User: A phenylalanine sits on the first helix of KhpA, a bacterial RNA-binding protein from the Terrabacteria group, at the site where a 76-residue minibinder is modelled to bind. These are the sequences.

Target, possibly a single domain: MKAFVEFVVRSVATRPEAVQVEEAEEAGVRVFRIRVAPEDVGRVIGRQGQVIQAMRTILRAVAARRGERVQVELAQEQPS

Starting binder: SKIIKDVLIILAIILAKASDESEDVVKKFRKYVRRVDDDDDVDDDDVDDILEVIRRFGGKIDPEILEILLEVLKLQ

The predicted pose of the binder on its target:
């Protein structure tokens, strides 16, 4: 699952070398935290959130098949 | 139901990176995404079309990513 997140995020990023995906386990939930260059945050989210939501939906489906729970978080602060 | 739409979005991104043909591929995937958005149901024909595109461009897709996408599609 981590490699999937890394690949998608690096595919949309203009600075793929700045992409960091951290995997953690918190209360039985696998959490993927994404860090990207500030100019790439909008690219990872996509129009109307379509990119980040697509990654979350796919990962949740895979995790559910495996009996696991997953969360994907963009570590960029998005205060608005 | 939303799964197929989201698979198409990810595929469009991956294929756009891999090729200048990305506009035609994205347009094709947008047609399927719009169909899924209007209907909550996905036919076996829609899944087969997606699999055929994946097979055709699979050499451009990371094998691990392809495996994840195929695993999700098998839930259909």
């Amino acid at each position: 699952m981590k490699a999937f997140v890394e690949f998608v995020v690096r595919s949309v990023a203009t600075r793929p070398e700045a992409v960091q995906v951290e995997e953690a386990e918190e209360a039985g939930v696998r959490v993927f935290r994404i860090r990207v260059a500030p100019e790439d945050v909008g690219r990872v989210i996509g129009r109307q959130g379509q990119v980040i939501q697509a990654m979350r939906t796919i990962l949740r489906a895979v995790a559910a098949r495996r009996g696991e729970r997953v969360q994907v978080e963009l570590a960029q602060e998005q205060p608005s | 139901s939303k799964i197929i739409k989201d698979v198409l979005i990810i595929l469009a991104i991956i294929l756009a990176k891999a090729s200048d043909e990305s506009e035609d591929v994205v347009k094709k995937f947008r047609k399927y995404v719009r169909r899924v958005d209007d209907d909550d149901d996905v036919d076996d024909d829609d899944v087969d079309d997606i699999l055929e595109v994946i097979r055709r461009f699979g050499g451009k897709i990371d094998p691990e990513i392809l495996e994840i996408l195929l695993e999700v599609l098998k839930l259909q």

What surrounds that residue?

Advisor: That is target Phe4. With Phe7, Val8 and Ile58 it forms a nonpolar surface spanning neighbouring helices, bordered by Arg65 and Arg66. The binder faces it with helices 1 and 4. All structures and effects here are computed predictions, unverified by measurement. Each step makes replacements in the binder and is compared with the reference, the best design so far.

User: Does combining p.Val36Ile, p.Asp62Pro and p.Ile65Val help or hurt?

Advisor: It helps, by prediction, and becomes the reference. Binder Pro62 rests against target Phe7, whereas the aspartate had no lasting contact. Val65 keeps the isoleucine's contacts with target Phe4 and Phe7, and binder Leu69 now reaches Phe4. Position 36 stays off the interface. Better nonpolar cover of the rings may explain the gain, but no single replacement can be credited.

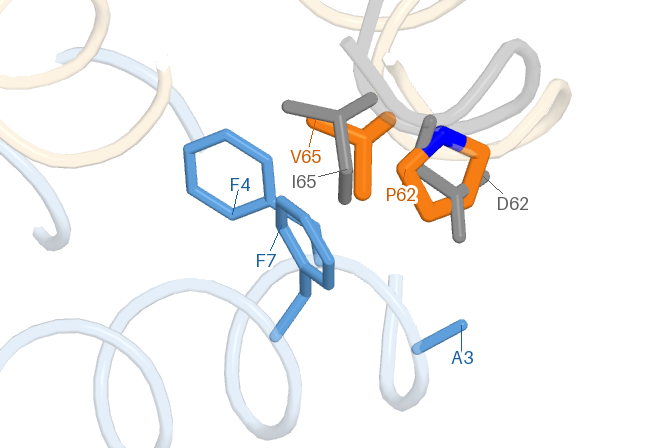
Binder p.Ile65Val and p.Asp62Pro by target Ala3, Phe4 and Phe7, with old side chains gray, new ones orange and target residues blue. These views use one predicted model apiece and draw its polar contacts as dashes; the text counts only contacts that most of the models share.

User: Should p.Pro62Leu with p.Ile68Trp be considered a gain-of-binding variant?

Advisor: No, it is predicted to lose a great deal of binding. Binder Pro62 lay against target Phe7, and Ile68 against target Met1 and Phe4. The variant cannot be placed reliably, so its contacts are unknown. Tryptophan may be too bulky, or losing proline may unsettle the loop.

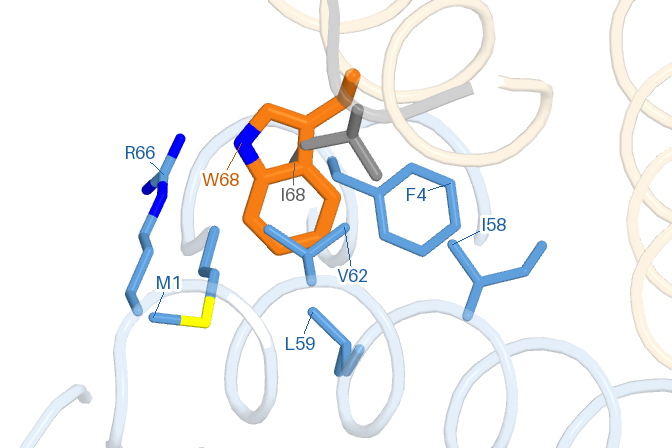
Binder p.Ile68Trp near target Met1, Phe4, Leu59 and Val62.

User: I'm thinking about p.Leu15Ile with p.Asp46Glu. Worth it?

Advisor: Not for binding; no change is expected. Both replacements are conservative, and neither position holds a contact with the target before or after. The reference stays.

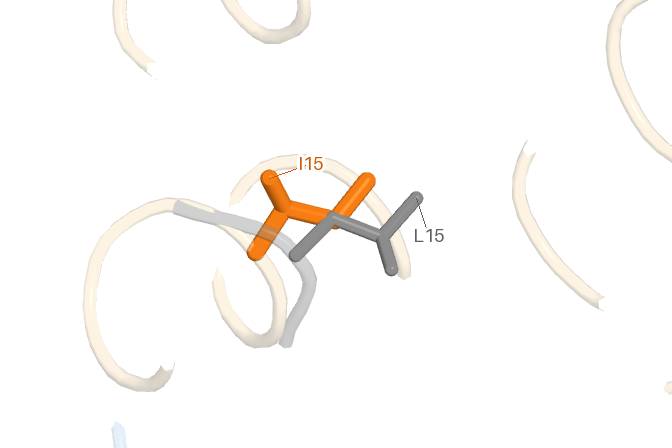
Binder p.Leu15Ile, with no target residue close enough to draw.

User: Does the p.Glu71Gln variant bind less well than the reference?

Advisor: No, it is predicted to bind about as well. Binder Glu71 forms salt bridges with target Arg65 and Arg66, while the uncharged glutamine only grazes target Val62. Those bridges seem to add little, perhaps because water competes for the charges.

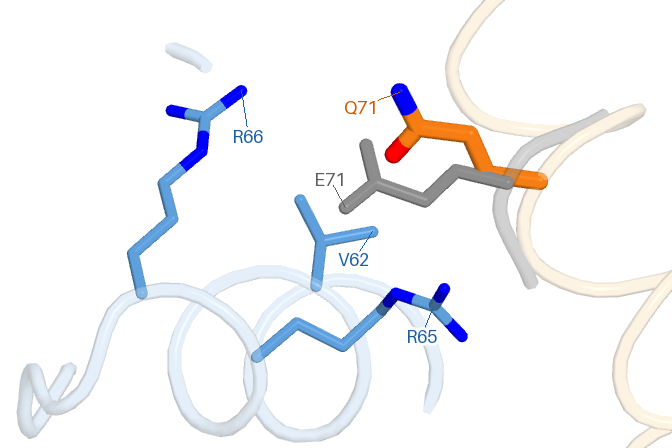
Binder p.Glu71Gln near target Val62, Arg65 and Arg66.

User: Evaluate how p.Ala16Pro affects this binder.

Advisor: It probably outperforms the reference, and takes its place. Neither residue engages the target, but binder Ile14 gains a contact with target Val8. Proline usually disturbs a helix, so it may reshape helix 1 favorably here, though that is only an inference.

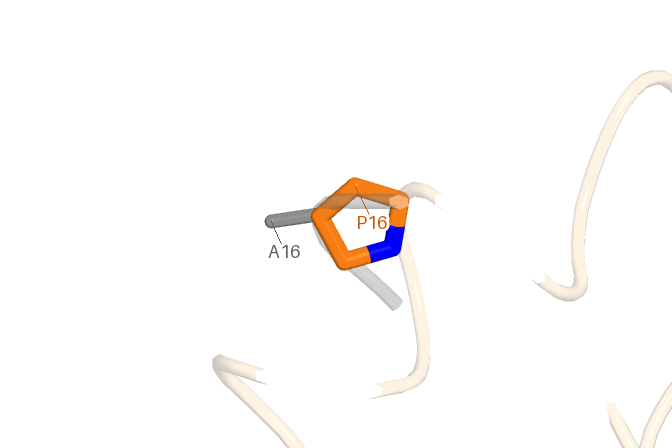
Binder p.Ala16Pro, with no target residue within drawing range.

User: If p.Asp6Met, p.Ile14Leu and p.Lys17Leu were made, would binding suffer?

Advisor: Yes, predicted binding falls, so they are dropped. Binder Met6 still meets target Ala54, Thr57 and Ile58, but lacks the aspartate's hydrogen bond to Thr57. Leu14 keeps target Phe7 and loses Val8, while Leu17 touches target Ser11 as lysine did. Any of these replacements could be responsible.

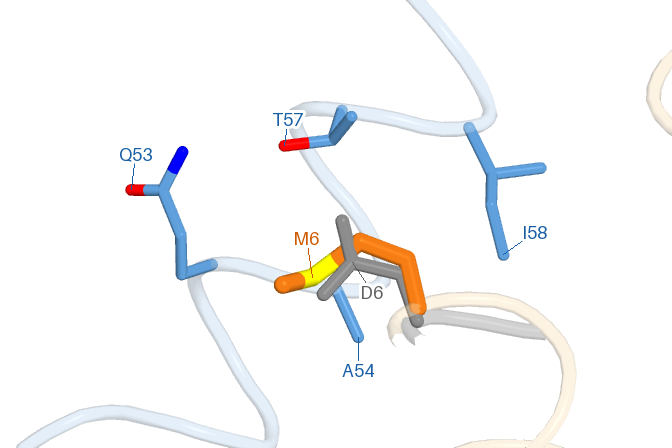
Binder p.Asp6Met beside target Ala54, Thr57 and Ile58.

User: Do p.Ile10Glu, p.Ile14Leu and p.Glu71Pro together help or hurt?

Advisor: They hurt badly in the prediction, leaving no trustworthy bound arrangement. In the reference, binder Ile10 nestles among target Phe4, Val8, Ala54 and Ile58, where burying a charge should be costly. But Leu14 also alters a contact with target Phe7 and Val8, and Pro71 removes the arginine-pairing charge and may bend helix 4, so the cause is unresolved.

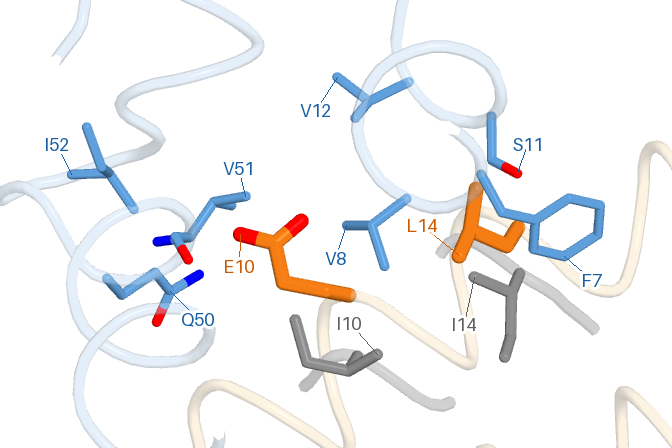
Binder p.Ile10Glu and p.Ile14Leu, laid onto the reference pose, near target Phe7, Val8, Val12 and Val51.

User: Is p.Asp6Gln with p.Ile13Val a gain-of-binding variant?

Advisor: No, it is computed to be neutral. Binder Gln6 keeps target Ala54, Thr57 and Ile58, without the hydrogen bond. The shorter Val13 retains target Val12 but lets go of Ser11 and Val51. Binder Ile14 picks up Ser11, possibly compensating.

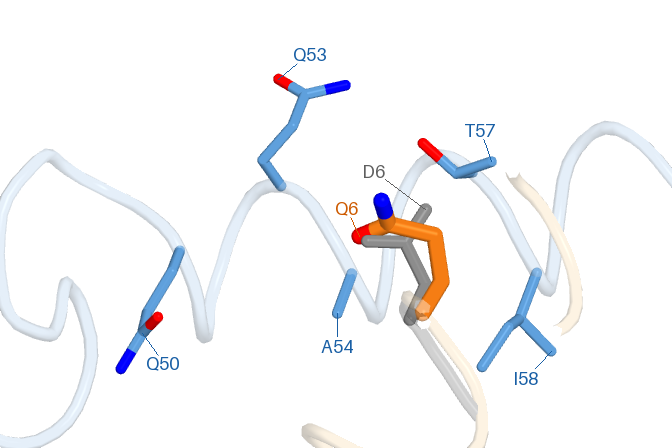
Binder p.Asp6Gln near target Ala54, Thr57 and Ile58.

User: Is p.Asp6Asn alone worth it?

Advisor: Not for binding, which is expected to stay level. Asparagine touches the same target residues but loses the hydrogen bond to Thr57. That bond and the charge both look dispensable, so losing them is an unlikely explanation for the decline in the methionine step.

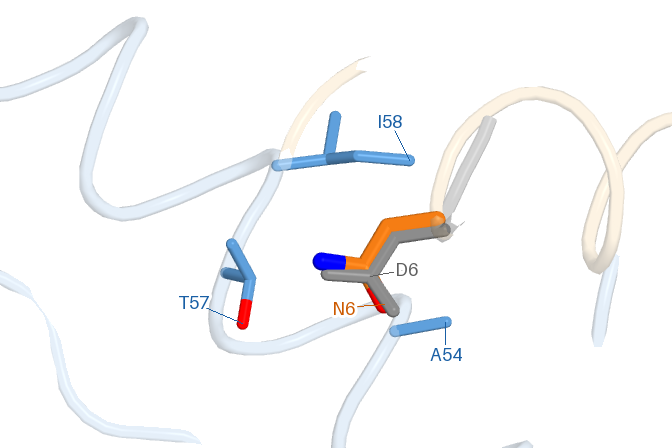
Binder p.Asp6Asn against target Ala54, Thr57 and Ile58.

User: Does p.Lys17His bind less well than the reference?

Advisor: No, just as well in the model. Histidine keeps the lysine's contact with target Ser11 and adds a hydrogen bond to its backbone. That may simply replace a bond to water, leaving no net benefit.

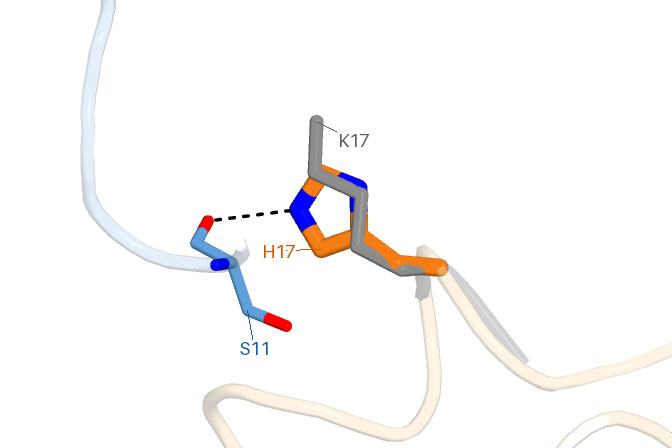
Binder p.Lys17His beside target Ser11.

User: Evaluate p.Glu64Lys with p.Glu71Asn.

Advisor: The pair probably matches the reference. Binder position 64 stays against target Ala3 despite the charge reversal. Asn71 gives up the salt bridges and merely brushes target Arg65, again suggesting that this charge is optional.

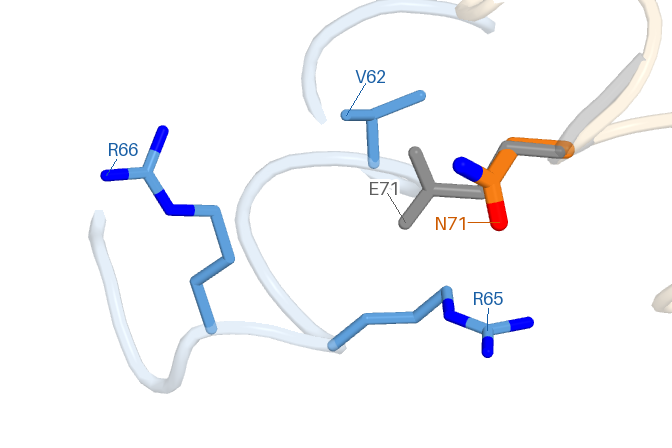
Binder p.Glu71Asn near target Val62, Arg65 and Arg66.

User: If p.Val7Ile were made, would binding suffer?

Advisor: No, it is predicted to hold steady. Both side chains lean on target Ile58, and the extra carbon finds no new partner.

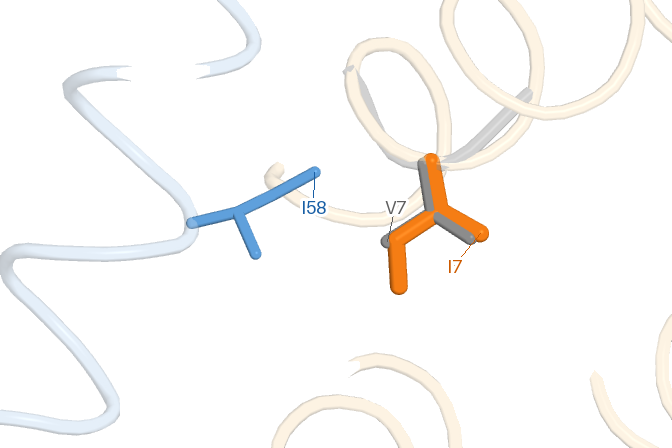
Binder p.Val7Ile next to target Ile58.

User: Do p.Ile3Leu, p.Asp6Asn and p.Ile10Val help or hurt?

Advisor: Neither, according to the prediction. Binder position 3 shifts from target Thr57 to Ala61, and Asn6 again lacks the hydrogen bond. Val10 holds target Phe4 and Ile58 but loses Val8 and Ala54, and binder Val7 slips off Ile58. The interface apparently tolerates some thinning while it stays nonpolar.

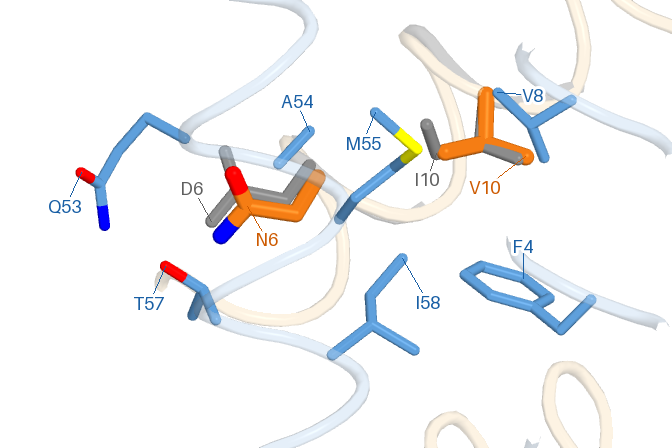
Binder p.Ile10Val and p.Asp6Asn among target Phe4, Val8, Ala54, Thr57 and Ile58.

User: Should p.Val7Ile, p.Ile10Val and p.Lys27Arg together count as a gain?

Advisor: No, predicted binding is unchanged. Binder Ile7 keeps target Ile58, Val10 again gives up target Val8 and Ala54, and position 27 remains away from the interface. Valine seems acceptable at position 10. None of these neutral variants is carried forward.

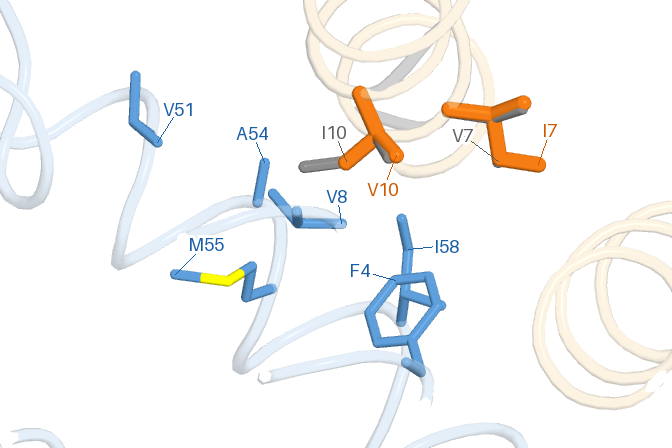
Binder p.Ile10Val and p.Val7Ile near target Phe4, Val8, Ala54 and Ile58.

User: I'm considering p.Val42Leu with p.Val72Ala. Worth it?

Advisor: Probably, yes. A gain is predicted, and this becomes the reference. Binder Val72 pressed against target Ile58, while alanine only skims Ile58 and Val62. Binder Ile68 now reaches target Leu59, and Glu67 pairs with target Arg66, although Glu71 loses its bridge to Arg65. The smaller side chain may let helix 4 settle better, but Leu42, off the interface like the valine before it, could also contribute.

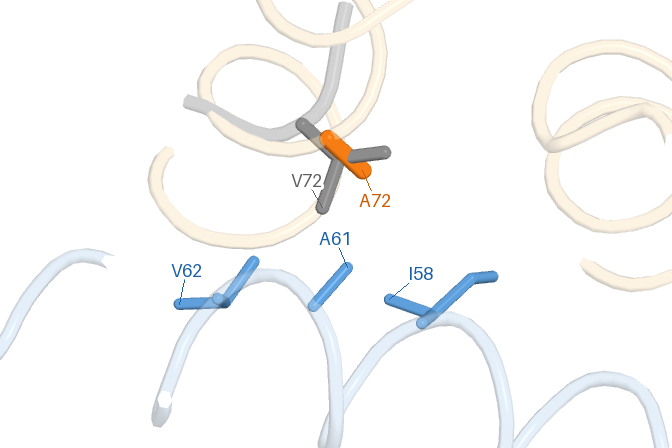
Binder p.Val72Ala facing target Ile58, Ala61 and Val62.

User: Does p.Asp49Glu bind less well than that reference?

Advisor: No, it is predicted to bind better, and is kept. Neither residue has a lasting target contact, so the interface offers no explanation. Glutamate suits helices better than aspartate does and might steady binder helix 3.

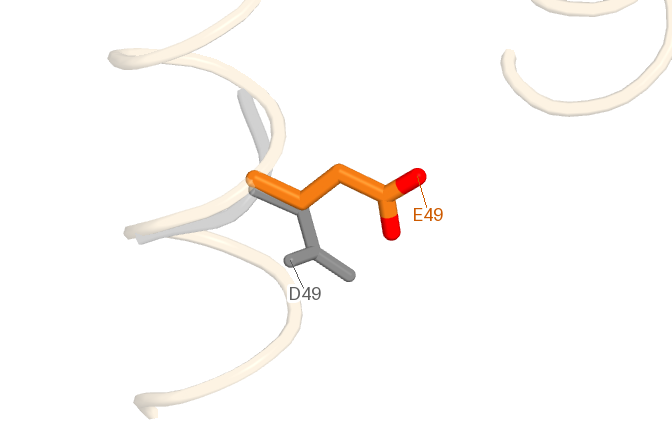
Binder p.Asp49Glu, with no target residue near enough to show.

User: Evaluate p.Ala12Ile.

Advisor: It probably outperforms the reference and is carried forward. Again, contacts do not explain it, since neither residue engages the target. The larger nonpolar side chain might support helix 1 within the binder's own fold.

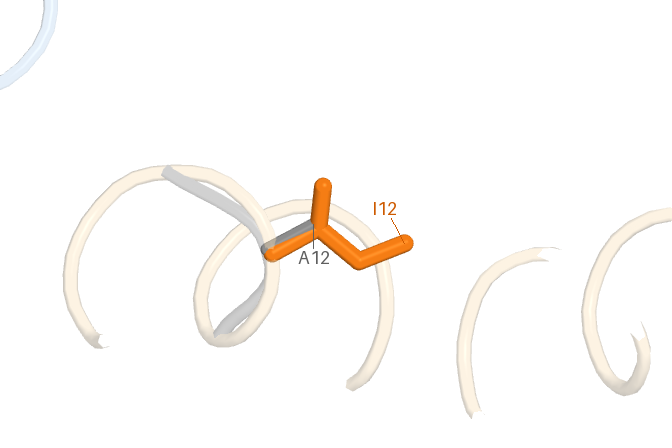
Binder p.Ala12Ile, with no target residue close enough to appear.

User: If p.Pro62Met were made, would binding suffer?

Advisor: Yes, it is expected to weaken, so proline stays. Methionine still touches target Phe7, and binder Glu71 even gains a contact with target Arg65. Proline's value may lie in stiffening the loop as well as covering the ring, which would also fit the earlier aspartate and leucine results.

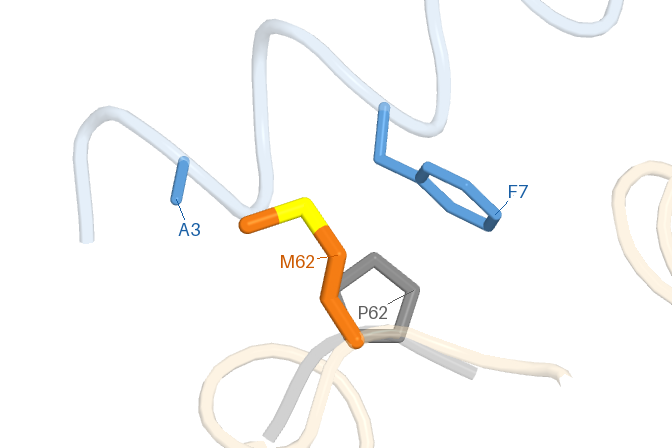
Binder p.Pro62Met near target Ala3 and Phe7.

User: Does p.Glu64Val help or hurt?

Advisor: It hurts predicted binding and is dropped. Binder Glu64 lies against target Met1 and Ala3 and hydrogen-bonds to the Met1 backbone, whereas valine scarcely reaches Ala3. Since lysine was tolerated in an earlier combination, length and polarity may matter more than negative charge.

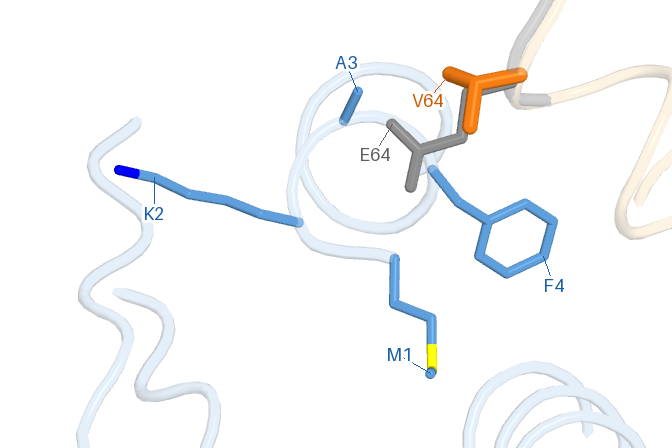
Binder p.Glu64Val near target Met1, Lys2, Ala3 and Phe4.

User: Which design comes out best overall?

Advisor: The one carrying p.Ala12Ile, p.Ala16Pro, p.Val36Ile, p.Val42Leu, p.Asp49Glu, p.Asp62Pro, p.Ile65Val and p.Val72Ala. It is predicted to bind far better than the starting design, with a confidently modelled interface.

Final binder: SKIIKDVLIILIIILPKASDESEDVVKKFRKYVRRIDDDDDLDDDDVDEILEVIRRFGGKIPPEVLEILLEALKLQ

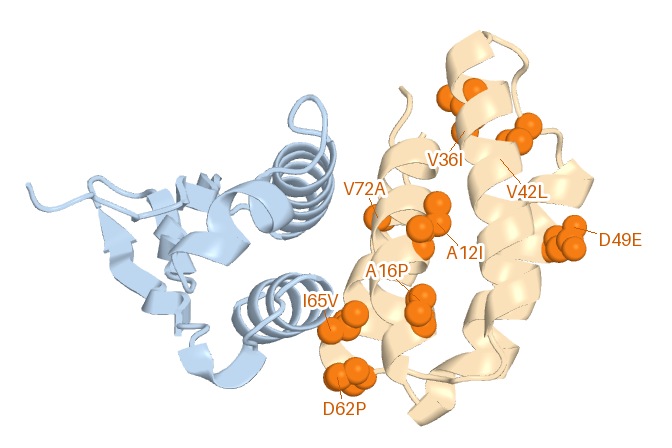
The final complex, with the target pale blue, the binder pale orange and side chains that differ from the start as orange spheres.

User: What does this target want from a binder?

Advisor: The predictions favor aliphatic side chains over its nonpolar surface. On binder helix 1, Ile10 and Ile14 cover target Phe4, Phe7 and Val8, with valine tolerated at position 10. Ile3 and Val7 meet target Ile58, while Ile9 and Ile13 reach target Ala54 and Val51. On helix 4, binder Val65, Ile68 and Leu69 gather around target Phe4, and the small Ala72 faces target Ile58.

At the edges, they favor a rigid proline at binder position 62 and a long polar side chain at 64. Positions 6, 17 and 71 accept several polar residues, and their hydrogen bonds or salt bridges seem to add little. Away from the target, binder Ile12, Pro16 and Glu49 each improve predicted binding, perhaps through the fold.

The clearest things to avoid are methionine at binder position 62 and valine at 64. Charge at 10, leucine at 14, tryptophan at 68 and proline at 71 are also suspect, though each appears only in unfavorable combinations.